Designing a nanobody against an IS200-like transposase domain

The target is a transposase IS200-like domain-containing protein from Gammaproteobacteria. Its site combines a strand and loop near the N-terminus, neighbouring strands, and helices with their flanking loops. The binder is a nanobody of 116 residues.

Target sequence: MTNIRRYPANNQPIFITAVCYRRKPILAGASEKELLLSVMREVKANITFRMLAYAVLDDHFHWLILPEPDNDFSGIVQSVKLRFTHRWKREHNANQPVTLWQRRFWDHLIRDTDDLHRHMDYIHYNPVKHRLVSDPAAYPWSSFLAHQAKGRYPKGWGVQQAPDSIKALNFE

Starting nanobody: QLQLVESGGGLVQAGGSLRLSCTASGSVIDMGWFRQGPGKEREFVAYIWIDYGIIYYADSVKGRFTISRDNAKNTLYLQMNSLKSEDTAVYYCAARPLNGTGEKVWGKGTRVTVSS

Backbone model:
């Protein structure tokens, strides 16, 4: 009665940074952050991928995702950008063409367990790095609280200092 | 305090097979194998992030090594096939405890020697 599960090789998670055009703080308002999260849910409902971690900042967002082997993760990012822009224009009564996003985004294929942890920690500490909060647990537009609730982050993580693994890192 | 107990190391001829075991005394977020060869830095071998089932293998072991886990025994296995002399190393189990400090806990290591 052995419950042995075999784990064959899998595709790898991808770290993504997408930036607002000219670093304008288009996402600074709670309503815009909530709009982006709503768009992310809509795209996820239509394109299969796993969201491992995220943070929505004032002028950019970070994802850590696991796409299906055949999925074009660029298509996922493009769908989010286009859908967000469409809904943003409606909410702001903008009738003219508008550019909200930098054309290119940054991506990094996660190579190993330490690389995974560094990027996860970077995402969850990012609101503190940008001085939006002093405690990652106080930021509503990230995955930090969900991960903490599952026992992945101790209480007080990221409050007094940046984790050593990410102190000098800049992925944005 | 999480404890990791490794077993299964030994001497094997090139082309042979060996299975390593690591039993954890409690729940873990992730768990995996690292190794340190003679005169080398410790290197990642294979890793699993348990809740997501995300698995990594080092390029040097892909297709030859396989992770498996016995959930009932809280034991991670490393099946090593088609062994080469460059696989000679001390193999360490490592894991991050659930509800812990976020730091890895290491086993004592088990030696694998692959002879020509």

Residues are numbered sequentially along each chain, not by an antibody scheme. Every structure and every change in binding here is computed, and none has been checked by measurement. Each variant makes one substitution in the baseline, the best design so far.

1. Problem: Is Y to S at position 52 predicted to hurt binding? Solution: No, predicted binding is essentially unchanged, and the baseline stays. Binder Y52 rests against target R50 and L52, and its backbone hydrogen bonds to R50. Serine gives up the packing but keeps the backbone bond, while binder W49 gains contact with target H117 and binder R96 bonds to target T113. Either the ring contributes little or these gains offset its loss.

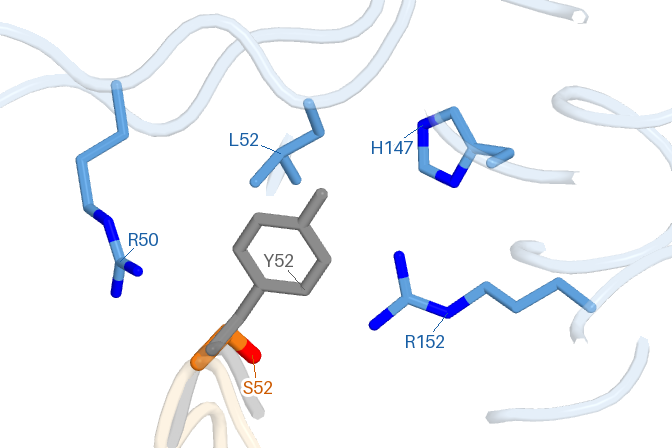
Y to S at position 52, with the old side chain in gray, the new one in orange, and target R50, L52, H147 and R152 in blue. In every panel, a dashed line is a polar contact in that particular model; the text counts only contacts that most of the models share.

2. Problem: How would modelled binding shift if the binder took on Y to H at position 52? Solution: It would probably not shift, so tyrosine remains. Histidine keeps the backbone bond to target R50 and the contact with target L52, but no longer lies against R50. Binder R96 again bonds to target T113. As with serine, the useful part of this position may be its backbone.

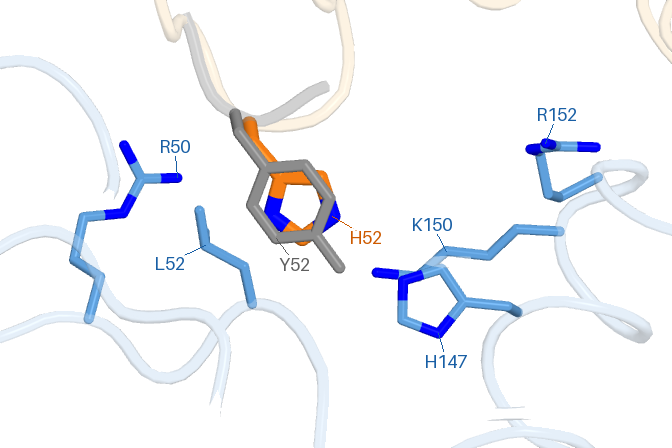
Y to H at position 52, beside target R50, L52, H147, K150 and R152.

3. Problem: Where does the variant with N to D at position 99 land relative to the baseline? Solution: Below it in predicted binding, so it is set aside. Binder N99 shares a backbone hydrogen bond with target G151. The aspartate variant cannot be placed reliably on the target, leaving its contacts unknown. Aspartate has nearly the same shape and could make the same backbone bond, which suggests that the added negative charge is responsible.

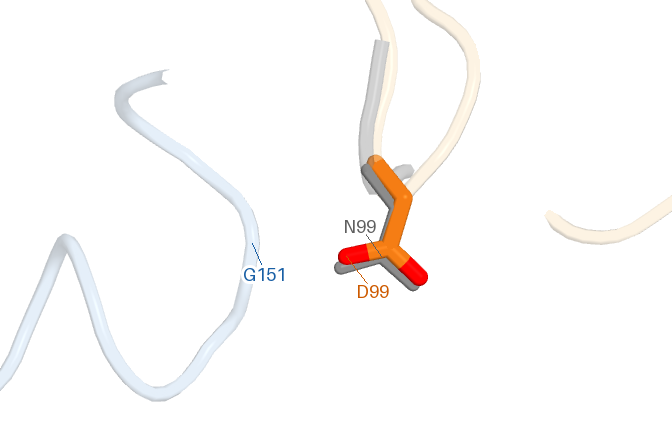
N to D at position 99, beside target G151.

4. Problem: True or false: the variant with Y to E at position 47 is predicted to bind less tightly than the baseline. Solution: False; it is predicted to bind more tightly and becomes the baseline. Tyrosine hydrogen bonds to target T113 and H117. Glutamate drops the H117 bond but still touches and bonds to T113, and binder D30 and Y56 now reach T113 too. That threonine begins a helix, where exposed backbone NH groups often welcome a carboxylate, which may explain the gain.

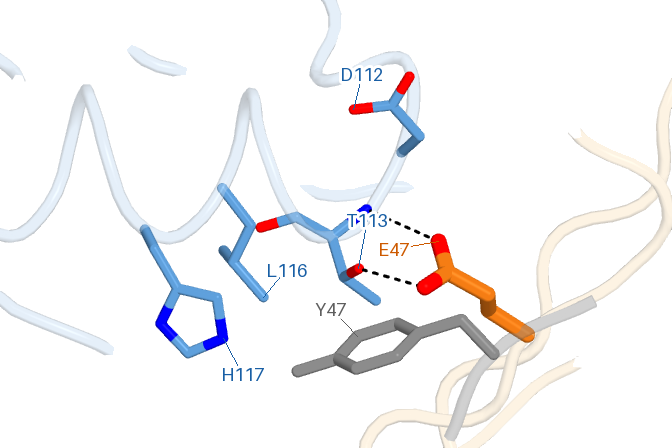
Y to E at position 47, with target D112, T113, L116 and H117.

5. Problem: Suppose Y to V at position 56 were present. Would the nanobody be expected to become a poorer binder? Solution: Yes, a poorer one by prediction, and the baseline stands. The tyrosine ring spreads across target Q12, I110, R111, D112 and T113, whereas valine reaches only Q12. Binder F44 gains contact with target D112, but binder E47 also comes near that like charge. Valine is probably too short to cover this patch.

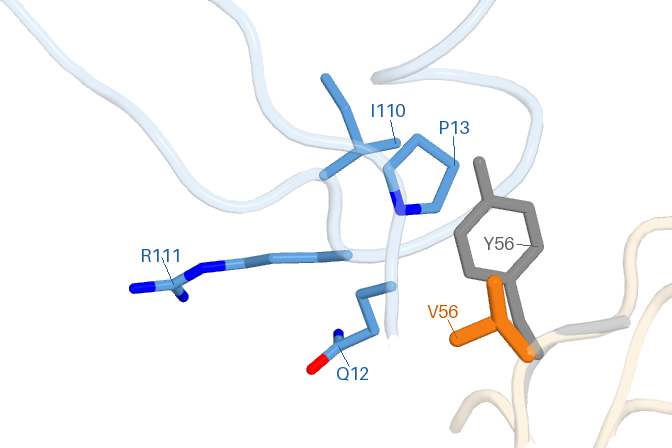
Y to V at position 56, with the old binder laid onto the new pose beside target Q12, P13, I110 and R111.

6. Problem: Would I to N at position 54 hurt the binder's modelled grip? Solution: Yes, it would greatly weaken predicted binding, so isoleucine stays. Binder I54 nestles against target P13 and L66, both nonpolar. With asparagine, no dependable bound structure emerges. A likely reason is that an amide must shed water to enter this greasy patch and finds nothing there to bond with.

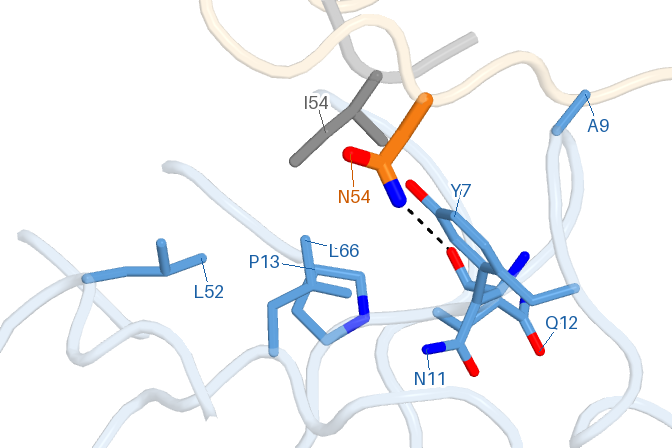
I to N at position 54, among target residues including Y7, P13, L52 and L66.

7. Problem: Does D to N at position 30 hurt computed binding? Solution: No, it is essentially unchanged, and the baseline keeps aspartate. Binder D30 touches target T113 and hydrogen bonds to target H117, while asparagine only grazes them. Elsewhere, binder W49 trades target L52 for H117, and binder Y56 bonds to the backbone of target I110. The charge and the H117 bond appear dispensable, perhaps because these adjustments compensate.

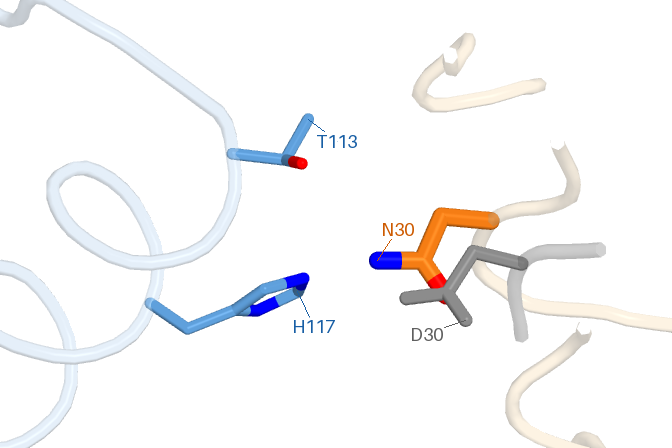
D to N at position 30, facing target T113 and H117.

8. Problem: How would predicted binding shift if the binder took on I to T at position 55? Solution: It would probably strengthen, and this variant becomes the baseline. Just before the change, binder I55 has no lasting contact with the target. Threonine sits against target Y7, hydrogen bonds to the backbone of target P8, and bonds to target N10 through both backbone and side chain. Its hydroxyl seems to suit this loop's polar groups. Binder W49 also gains target H147, and binder F44 meets target D112, though the like-charged binder E47 approaches D112 as well.

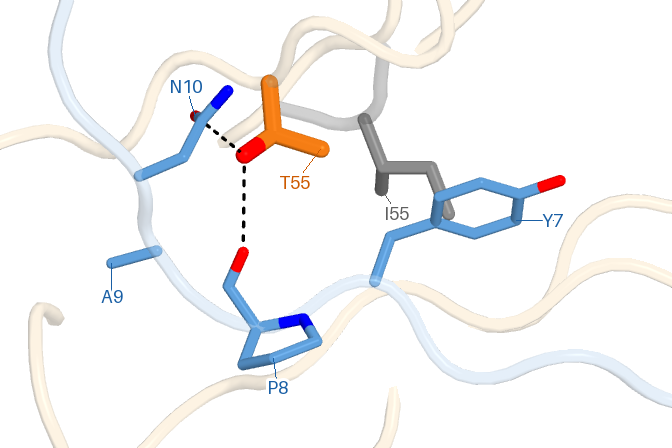
I to T at position 55, alongside target Y7, P8, A9 and N10.

9. Problem: Where does K to E at position 104 land relative to the baseline? Solution: Far below it in predicted binding, so lysine is retained. Binder K104 forms a salt bridge with target D114 and a hydrogen bond with target T113. The glutamate variant yields no trustworthy placement. Reversing the charge presumably removes the attraction to D114 and may add repulsion.

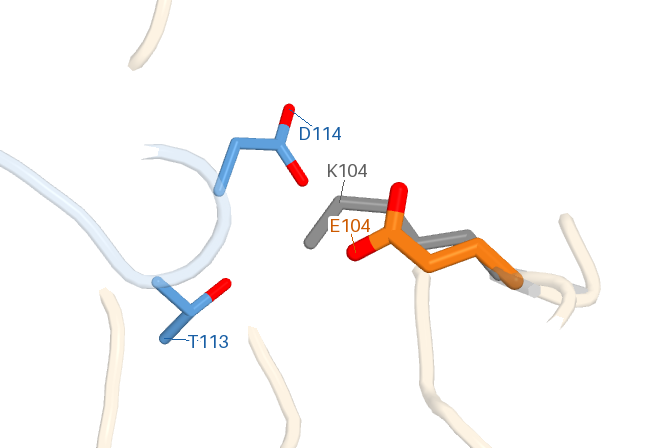
K to E at position 104, with the variant laid onto the earlier design's pose near target T113 and D114.

10. Problem: True or false: with G to H at position 100, the binder is predicted to hold the target less tightly. Solution: False; predicted binding is roughly equal, and glycine stays. Binder G100 only brushes target P154, and histidine merely skims target R152 and P154. Binder W49 and T101 gain contact with target R152 and P154 respectively, and binder E47 moves away from target D112, without a net benefit. Histidine seems to stay at the rim of the interface.

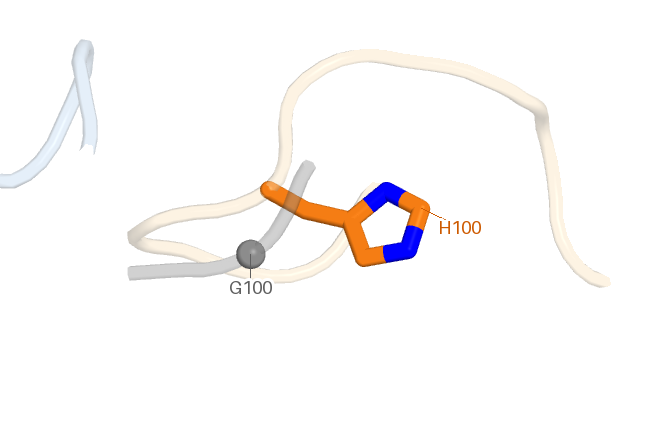
G to H at position 100, with no target residue near enough to be drawn.

11. Problem: Suppose G to M at position 100 were present. Would the prediction be for a poorer binder? Solution: Yes, a poorer one, so the baseline holds. Where glycine hardly meets the target, methionine lies against target H117 and R152 and makes a backbone hydrogen bond with R152. Binder T101 also gains target P154. These added contacts do not explain the decline, a reminder that more contact need not mean a better design.

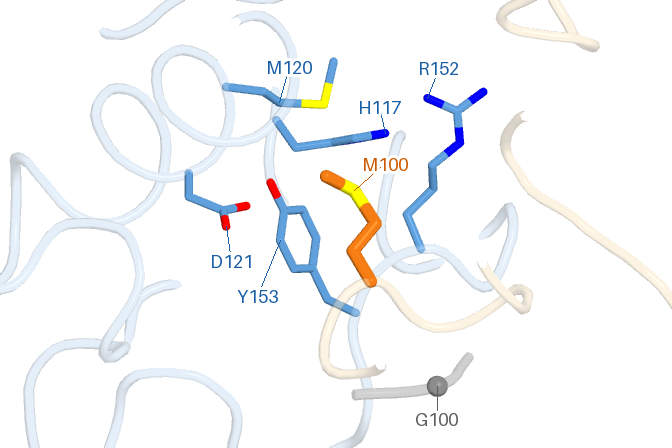
G to M at position 100, with the old binder laid onto the new pose near target H117, M120, D121, R152 and Y153.

12. Problem: Would K to L at position 104 hurt the binder's predicted grip? Solution: Yes, it would weaken it sharply, and the variant is dropped. Leucine loses lysine's links to target T113 and D114 and finds no stable replacement. The binder shifts, separating its F44, I48 and W49 from target D112, Y7 and H147 respectively. Since neutral leucine and acidic glutamate both fare very badly, losing the positive partner for D114 is the likely common cause.

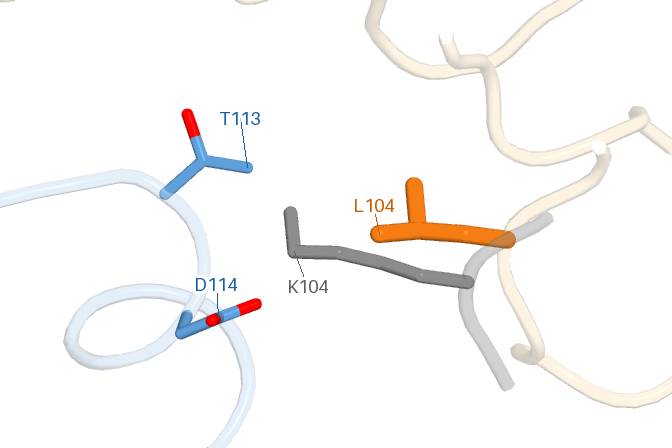
K to L at position 104, near target T113 and D114.

13. Problem: Does D to T at position 30 hurt modelled binding? Solution: Yes, it does, so aspartate remains. Threonine touches target T113 and H117 but lacks aspartate's hydrogen bond to H117. Binder W49 gains target R152, but binder F44 and E47 move away from target D112, and E47 loses its bond to the T113 backbone. Asparagine also lacks the H117 bond and is tolerated, so the cost more plausibly comes from branched threonine disturbing its neighbours.

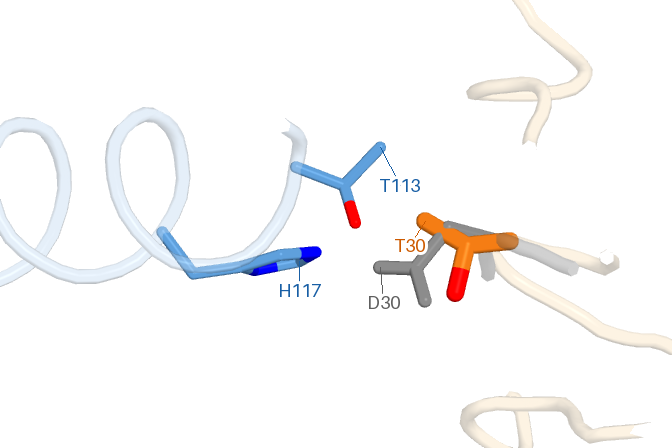
D to T at position 30, facing target T113 and H117.

14. Problem: How would computed binding shift with Y to W at position 56? Solution: It would probably strengthen greatly, and this variant becomes the baseline. Tryptophan keeps tyrosine's contacts with target Q12, P13 and I110 through T113, extends to target L116, and hydrogen bonds to the I110 backbone. Elsewhere, the backbone of binder G53 bonds to target N10, and binder R96 settles against target T113 as binder K104 loses its bond there. Together with valine's result, this suggests that the patch rewards a broad aromatic surface, with the indole NH offering a well-placed donor.

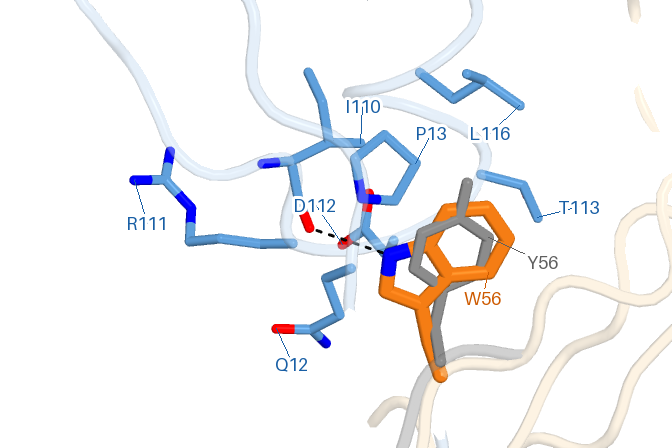
Y to W at position 56, with target Q12, P13, I110, R111, D112, T113 and L116.

15. Problem: Where does the variant with R to V at position 96 land relative to the baseline? Solution: Below it in predicted binding, so arginine is kept. Binder R96 lies along target T113 and H117, hydrogen bonds to T113 and forms a salt bridge with target D114. Valine scarcely reaches H117. Binder K104 regains its T113 bond, but that apparently cannot replace arginine's length and charge.

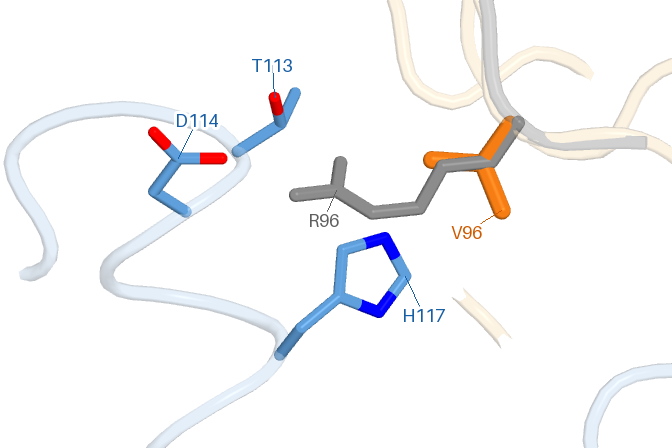
R to V at position 96, near target T113, D114 and H117.

16. Problem: True or false: Y to F at position 52 gives weaker predicted binding than the baseline. Solution: False; the predictions are roughly equal, and tyrosine stays. In this baseline, binder Y52 also touches target H147 and hydrogen bonds to target K150. Phenylalanine loses those contacts, keeps the ones with target R50 and L52, and meets target R152, which gains a salt bridge with binder D51. Binder W49 and R96 lose packing against target H147 and T113 respectively. The backbone bond to R50 survives every substitution tried here, which may explain the tolerance.

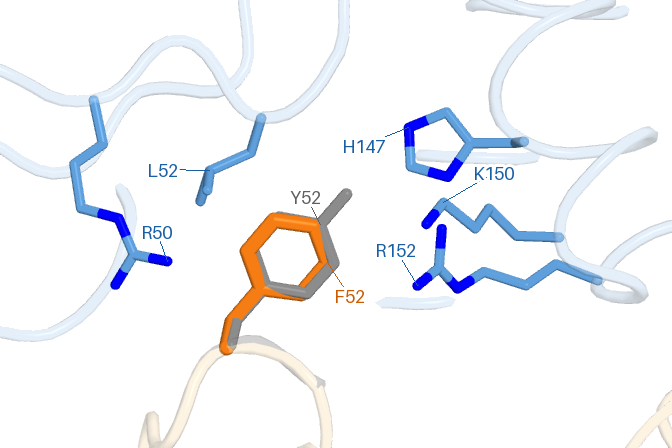
Y to F at position 52, beside target R50, L52, H147, K150 and R152.

The best design overall carries Y to E at position 47, I to T at position 55 and Y to W at position 56. It is predicted to bind far better than the starting nanobody, and its interface is modelled with confidence.

Final nanobody: QLQLVESGGGLVQAGGSLRLSCTASGSVIDMGWFRQGPGKEREFVAEIWIDYGITWYADSVKGRFTISRDNAKNTLYLQMNSLKSEDTAVYYCAARPLNGTGEKVWGKGTRVTVSS

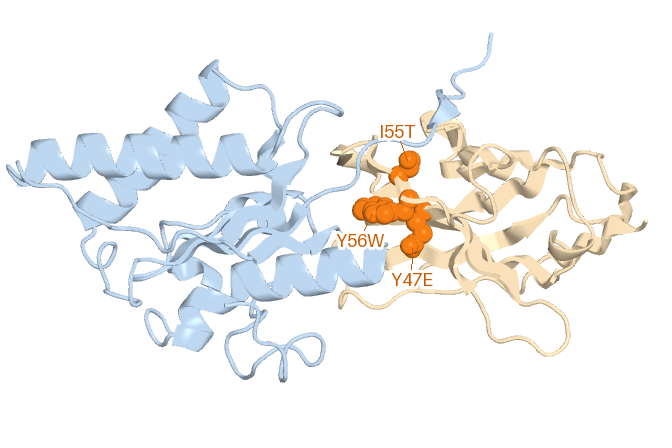
The whole final complex, with the target in pale blue, the binder in pale orange, and the side chains that differ from the start as orange spheres.

What, then, does this target want? The predictions favor a large aromatic residue at binder position 56, with tryptophan the best tried, and a nonpolar one at position 54 against target P13, L52 and L66. Between them, threonine at position 55 supplies hydrogen bonds to the target's P8 to N10 loop. At the helix beginning with target T113, they favor glutamate at binder position 47 and long, positive side chains at positions 96 and 104 to meet target D114. Binder W49 covers a largely nonpolar patch, and the backbones of binder I67 and R69 pair with target Y7 and R5, although no variant tests these positions.

The predictions argue against shrinking binder position 56, making position 54 polar, removing the positive charge at 96 or 104, or placing aspartate at 99, threonine at 30 or methionine at 100. They leave room for serine, histidine or phenylalanine at 52, asparagine at 30 and histidine at 100, with no expected gain.